# Nanobody variants against a Spo0E family phosphatase

The surface this nanobody covers is mostly helical. A nonpolar patch of methionine, valine and leucine side chains adjoins a loop bearing a phenylalanine, with charged residues along one side. The target is an aspartyl-phosphate phosphatase of the Spo0E family, from Bacillaceae.

Target sequence: MERLCCEESLLKIEMLREKMVSTALLYGFNHPLVLEYSQKIDEKHNEFLTKQKKRIVFQTKIKENVLP

Starting nanobody: QVQLVESGGGSVQAGGSLRLSCAASGSIDDNYAFGWFRQAPGKEREGVAALRISSGRTYYADSVKGRFTVSLDNAKNTVYLQMNSLKPEDTALYYCAALRLSYGGGPRLGLIHYWGQGTQVTVSA

Structure prediction before any mutation:
């Protein structure tokens, strides 16, 4: 079975968070990769919110078409 | 706001052990990660060990791996650094740090962090 698109996005976000944490706490909060990981997390989070919103809208339209 | 207070520093001979404590006050939840940093005279501050609460994952600088262990006591909101097989090169001012993770991060909010005042560790040959 394939995972839902939203689950894959959440896994990527968690992987980036682990990288950001380890970089910040081993190499310093001012390390350039810390900001880079933070920005990538924001991008993925925005993609997740967009995909989640589209999925909810699609499911609402399916329910409306089935109403008696 | 989080306040961090380190303790447990002191003088020890090479090969000895010390345990540092970092008591955290304020609201601590699973969105926090803790780290130990150190700074020797004339050197830049460097990361030593870290722990992320939500995952339980720990991280160590190569120079201390196998000798130092970071842990957390949730009941006391206290992070520990167990330092074994100490070397003169470990002599430094040790700082506790906390990093609060936000779910989205935001471009300007992703690096909220707090520092303690430091505790001195001196390892004589």

All structures and binding outcomes here come from computation, and none has been measured. Residues are numbered sequentially along each chain, not by an antibody scheme. Every swap is in the nanobody, and each mutant is compared with the baseline, the best design up to that point.

1. R57H/Y59W changes CDR2, where Arg57 rests against target Glu18, and Tyr59 hydrogen-bonds to that glutamate and lies on target Ser22 and Leu26. The calculation favors the mutant, which becomes the baseline. His57 now hydrogen-bonds to Glu18, while Trp59 spreads over target Glu18, Val21, Ser22 and Leu26. The broader ring plausibly covers more of the helix, though either swap could be responsible.

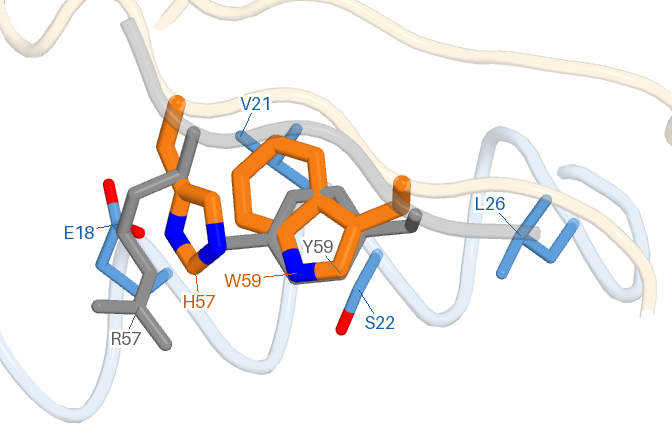
Y59W and R57H beside target Glu18, Val21, Ser22 and Leu26, with old side chains gray, new ones orange and target residues blue. In every panel, a dashed line is a polar contact in that particular model; the discussion ignores those that don't recur across predictions.

2. H57Y/Y103E replaces the histidine bonded to target Glu18 and a CDR3 tyrosine lying against target Ile13, Arg17, Ile41 and His45. Predicted affinity is much lower, and no reliable complex emerges. Glutamate may be a poor substitute for a ring beside two isoleucines, but Tyr57 could also be at fault.

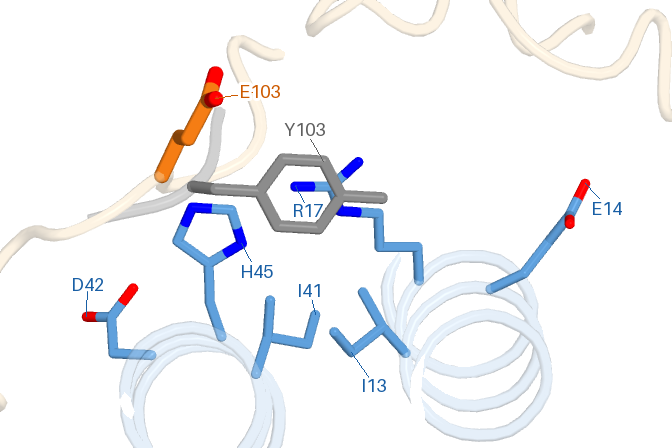
Y103E with target Ile13, Arg17, Ile41 and His45.

3. S102G/G110P alters two CDR3 residues that only graze the target, Ser102 at Arg17 and Gly110 at Met20. Predicted affinity is essentially unchanged, so the baseline stays. The Gly102 backbone hydrogen-bonds to target Arg17, Pro110 makes no lasting contact, and framework Phe37 leaves target Phe29. These small changes may offset each other.

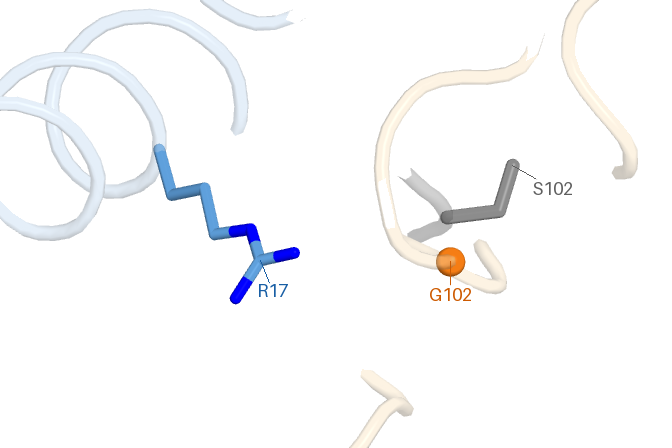
S102G beside target Arg17.

4. H57R/W59Y/H113Y undoes the CDR2 swaps around target Glu18 and replaces His113, which sits on target Phe29. The modelled interface deteriorates sharply, leaving the binding mode uncertain. Losing the earlier gain probably contributes. Yet this is simply the starting nanobody plus H113Y, so Tyr113 appears unhelpful in this background.

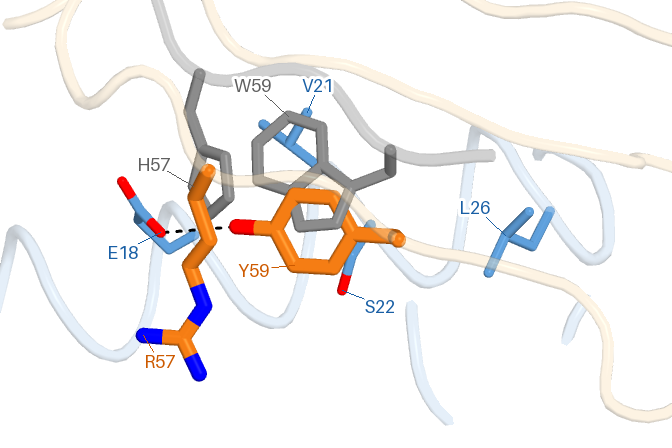
W59Y and H57R with target Glu18, Val21, Ser22 and Leu26.

5. F34W/L99W/P107L enlarges three side chains. Leu99 lies against target Val21 and Phe29, while Phe34 and Pro107 merely brush target Leu25 and Asp42, respectively. The calculation strongly disfavors the mutant and cannot place it with confidence. Crowding is a reasonable guess, although it cannot be traced to one swap.

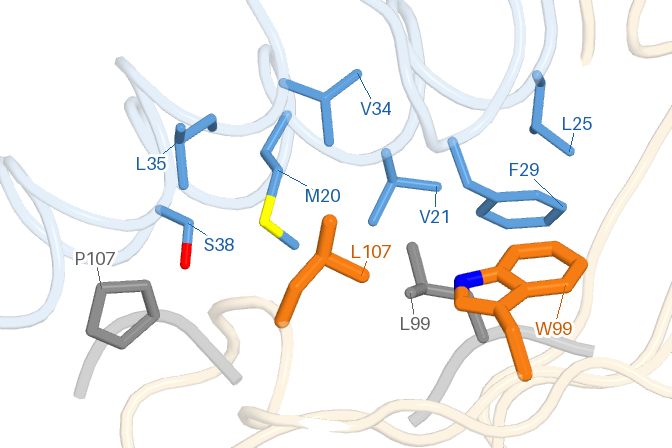
L99W and P107L near target Met20, Val21, Leu25, Phe29 and Val34.

6. F34E/L101W changes Phe34, at the edge of target Leu25, and Leu101, which rests on target Arg17 and Val21. Predicted affinity is far lower, with no dependable pose. Position 34 usually points into a nanobody's core, where a charge would be costly, and tryptophan may be too large at 101.

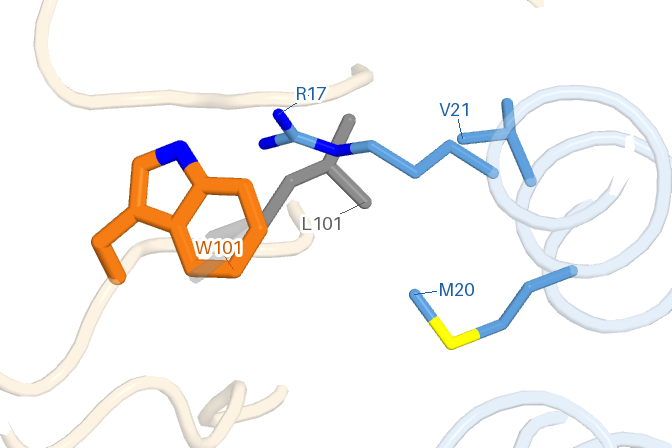
L101W overlaid on the baseline pose, with target Arg17, Met20 and Val21.

7. L99S/G106L/L111F alters CDR3. Leu99 contacts target Val21 and Phe29, the Gly106 backbone hydrogen-bonds to target Asp42, and Leu111 skims target Val34 and Leu35. The mutant is heavily disfavored by the calculation, and its placement is unresolved. Serine would give up nonpolar contact, and replacing glycine may strain the loop.

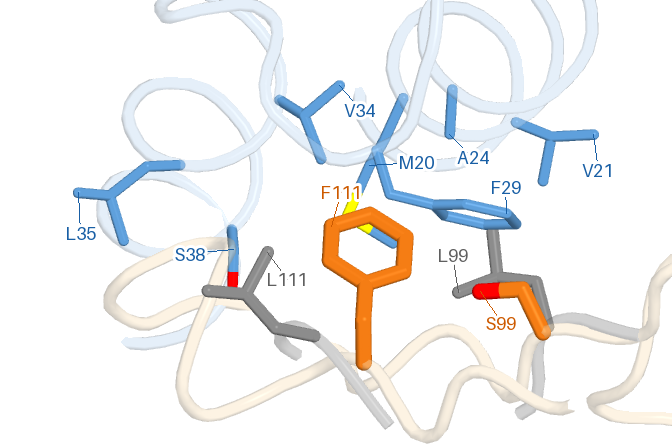
L111F and L99S overlaid on the baseline pose, with target Val21, Phe29, Val34 and Leu35.

8. W59Y/G110D replaces the tryptophan spanning target Glu18, Val21, Ser22 and Leu26, and the glycine just reaching target Met20. The modelled interface deteriorates. Tyr59 regains its hydrogen bond to Glu18 but does not cover Val21, and Asp110 finds no steady partner. The smaller ring, the unpaired charge or both may explain the decline.

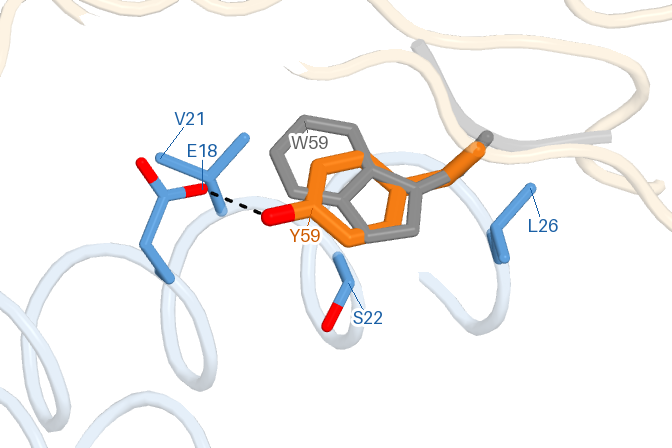
W59Y against target Glu18, Val21, Ser22 and Leu26.

9. F34N/Y103R/G106S puts polar side chains at three sites. Phe34 lightly touches target Leu25, Tyr103 lies on target Ile13, Arg17, Ile41 and His45, and Gly106 bonds to target Asp42 through its backbone. Predicted affinity is much lower, and no convincing complex forms. Repulsion between Arg103 and target Arg17 is possible, as is disturbance of the nanobody's own structure.

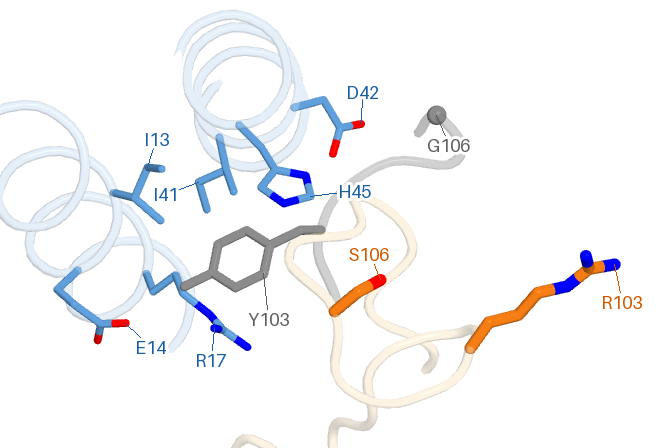
Y103R and G106S overlaid on the baseline pose, with target Arg17, Ile41, Asp42 and His45.

10. G110E/L111I changes neighbors with marginal contacts, Gly110 to target Met20 and Leu111 to target Val34 and Leu35. The calculation disfavors the pair. Ile111 and Leu101 now meet target Met20, and Leu109 reaches target Ile41 and Asp42, but Ala33 loses target Val21 and Phe37 loses target Phe29. Glu110 has no stable partner. The new CDR3 contacts apparently fail to repay the losses.

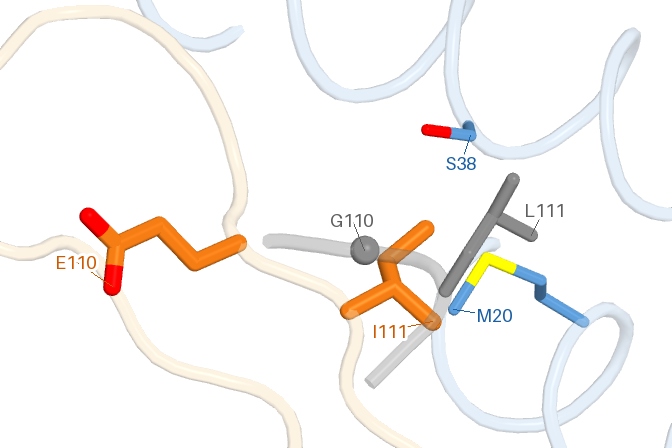
L111I and G110E near target Met20 and Ser38, with the earlier nanobody overlaid on the new pose.

11. W59K/L101D introduces charges where Trp59 covers target Glu18, Val21, Ser22 and Leu26, and Leu101 touches target Arg17 and Val21. The modelled interface deteriorates greatly. Asp101 forms a salt bridge with Arg17, but Lys59 keeps only Leu26. Both positions lose target Val21, as do Ala33 and Arg52, suggesting that the ion pair cannot make up for lost nonpolar packing.

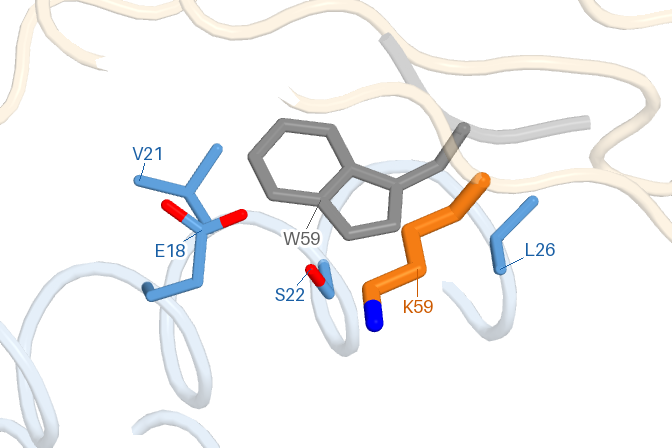
W59K with target Glu18, Val21, Ser22 and Leu26.

12. R52I replaces a CDR2 arginine that forms salt bridges with target Glu14 and Glu18 and touches target Val21, while lying near the like-charged target Arg17. Predicted affinity is higher, and this mutant becomes the baseline. The pose shifts, with Ile52 settling against Arg17, Glu18 and Val21. Nanobody Asn31 and Ser54 gain hydrogen bonds to Arg17, Ser55 loses its bond to Glu18, and the Gly47 backbone bond moves from target Leu26 to Leu25. Removing the positive charge probably lets Arg17 become a partner, outweighing the lost salt bridges.

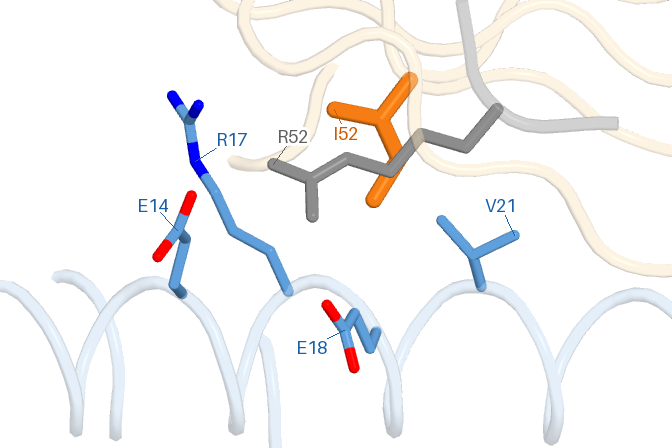
R52I among target Glu14, Arg17, Glu18 and Val21.

13. N31E/L99F changes Asn31, hydrogen-bonded to target Arg17, and Leu99, now against target Met20 and Phe29. The calculation shows no clear preference, and the baseline is retained. Glu31 makes a salt bridge with Arg17, and Phe99 contacts target Val21, Ala24, Leu25 and Phe29. Leu111 trades target Val34 for Met20. The new interactions seem worth about as much as the old.

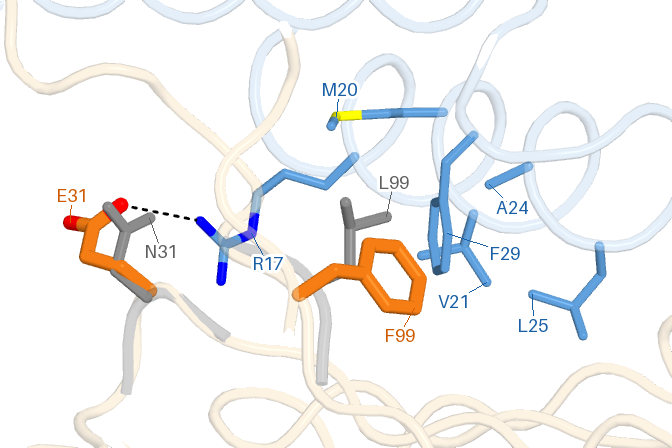
L99F and N31E with target Arg17, Val21, Ala24, Leu25 and Phe29.

14. H57R/S102G/H113Y revisits earlier swaps. In this baseline, His57 rests on target Glu18, Ser102 hydrogen-bonds to target Ser38 and Asp42, and His113 lies on target Phe29. The modelled interface improves, and all three swaps are carried forward. Arg57 adds a salt bridge to Glu18, Tyr113 stays on Phe29, and Gly102 only skims the target, while Leu101 gains target Val21. Arg57 may benefit from no longer sharing Glu18 with Arg52, but no swap is isolated. Two of these swaps were disfavored in mutant 4, so the background evidently matters.

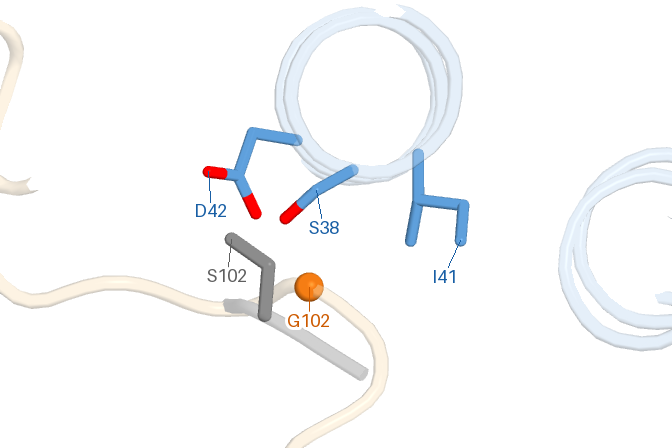
S102G near target Ser38, Ile41 and Asp42.

15. G110V/I112L changes Gly110, which grazes target Leu35, and Ile112, which has no persistent target contact. Predicted affinity stays about level, and neither swap is kept. Val110 still only grazes Leu35 and Leu112 remains out of contact, although Tyr103 picks up target Arg17. These two positions probably contribute little direct contact.

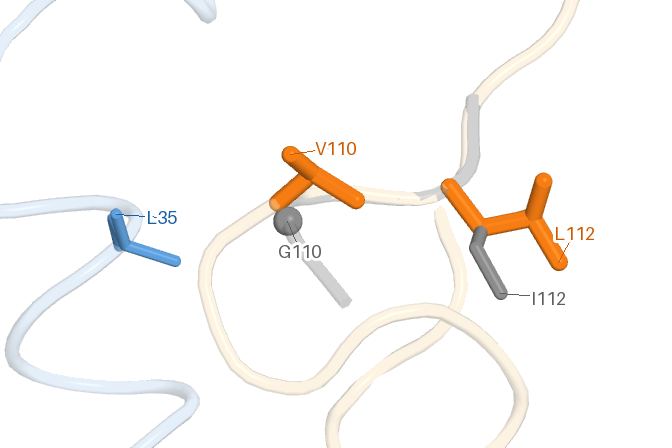
G110V and I112L near target Leu35.

16. I52T/A97G/L101D reduces nonpolar bulk. Ile52 contacts target Arg17, Glu18 and Val21, and Ala97 touches target Phe29. Leu101 lies on target Arg17, Met20 and Val21, with a backbone hydrogen bond to Arg17. The mutant is disfavored by the calculation. Thr52 keeps only Val21, Gly97 scarcely reaches Phe29, and Trp59 slips off target Leu25 and Leu26. Asp101 pairs with Arg17 and touches target Met20 and Ile41, but its salt bridge again appears insufficient to offset lost packing.

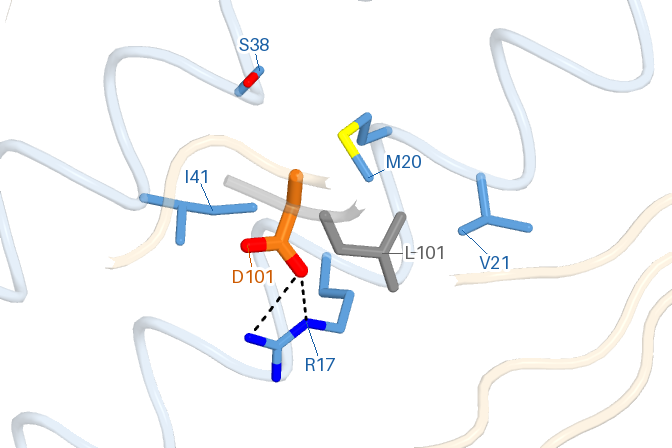
L101D with target Arg17, Met20, Val21 and Ile41.

17. I52R restores arginine where isoleucine lies against target Arg17, Glu18 and Val21. Predicted affinity is far lower. The pose shifts and the salt bridges to target Glu14 and Glu18 return, but Arg52 again sits near Arg17. Asn31 and Ser54 lose their bonds to Arg17, and Gly47 its bond to target Leu25. This single swap supports the inference that a positive charge here costs more than it gains.

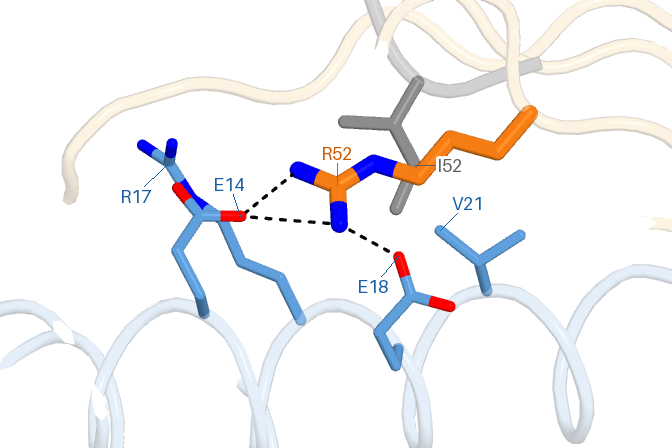
I52R among target Glu14, Arg17, Glu18 and Val21.

18. A33N/G102I enlarges two small residues. Ala33 just reaches target Val21, and Gly102 passes lightly over target Met20, Ser38, Ile41 and Asp42. The modelled interface deteriorates severely, with no trustworthy pose. Light contact need not mean spare room, and either larger side chain may crowd the interface.

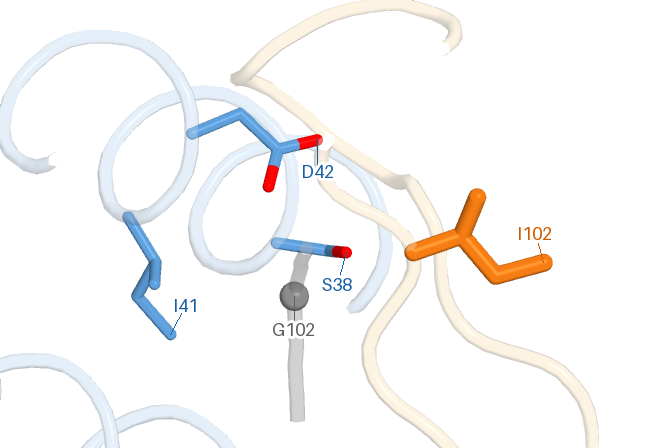
G102I overlaid on the baseline pose, with target Ser38, Ile41 and Asp42.

19. S54I/W59Y/G102K replaces Ser54, hydrogen-bonded to target Arg17, and Trp59, which covers target Ser22, Leu25 and Leu26. It also changes Gly102, close to target Ser38 and Asp42. The calculation strongly disfavors the mutant and yields no well-defined complex. A lost hydroxyl, a smaller ring and a long side chain at 102 could each contribute.

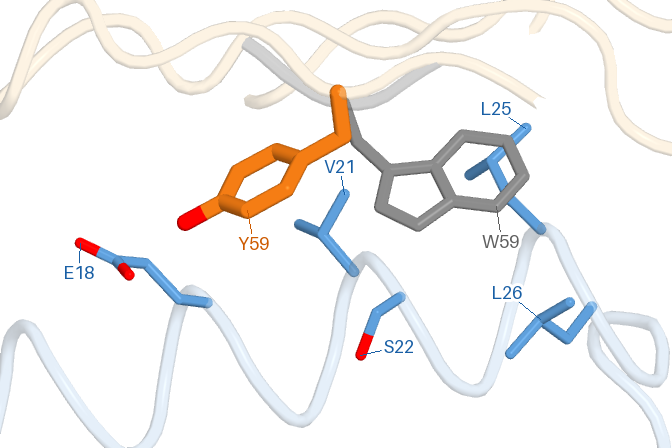
W59Y overlaid on the baseline pose, with target Ser22, Leu25 and Leu26.

The best design overall is mutant 14, which carries R52I/Y59W/S102G/H113Y relative to the start, position 57 having returned to arginine. The calculation favors it greatly over the starting nanobody and models its interface with confidence.

Final nanobody: QVQLVESGGGSVQAGGSLRLSCAASGSIDDNYAFGWFRQAPGKEREGVAALIISSGRTWYADSVKGRFTVSLDNAKNTVYLQMNSLKPEDTALYYCAALRLGYGGGPRLGLIYYWGQGTQVTVSA

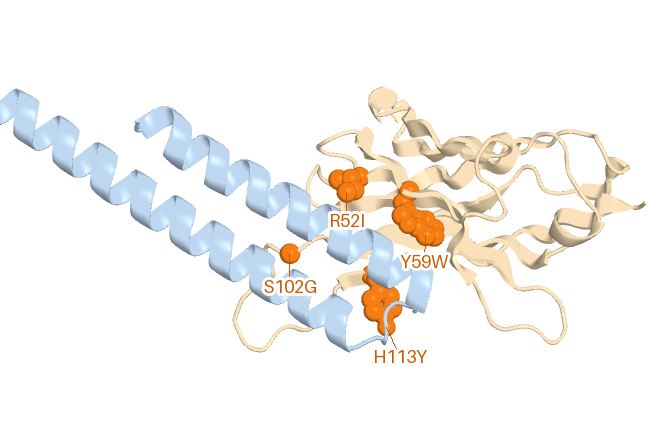
The whole final complex, with the target pale blue, the nanobody pale orange and side chains that differ from the start as orange spheres.

Against this target, the predictions favor broad coverage of the nonpolar patch. Nanobody Trp59 covers target Ser22, Leu25 and Leu26, and Ala50 and Phe37 also meet Leu25. Target Phe29 is surrounded by nanobody Phe37, Ala97, Leu99, Tyr113 and Trp115. Nanobody Leu101 lies over target Met20 and Val21, and Leu111 over target Val34 and Leu35. Position 99 appears to accept leucine or phenylalanine.

At the charged edge, the clearest predicted preference is for isoleucine over arginine at nanobody position 52. Target Arg17 can then hydrogen-bond to nanobody Asn31, Ser54 and the Leu101 backbone, while Arg57 pairs with target Glu18. Near target Asp42, the favored loop has a small residue at 102, backbone hydrogen bonds from Tyr103 and Gly104, and the Tyr103 ring against target His45.

The predictions argue against arginine at 52 and against trading nonpolar packing for charge at 59 or 101. More tentatively, because these swaps come only in combinations, they discourage bulk at 102, tryptophan at 99 or 101, acidic residues at 110, and replacement of nanobody Phe34, Tyr103 or Gly106.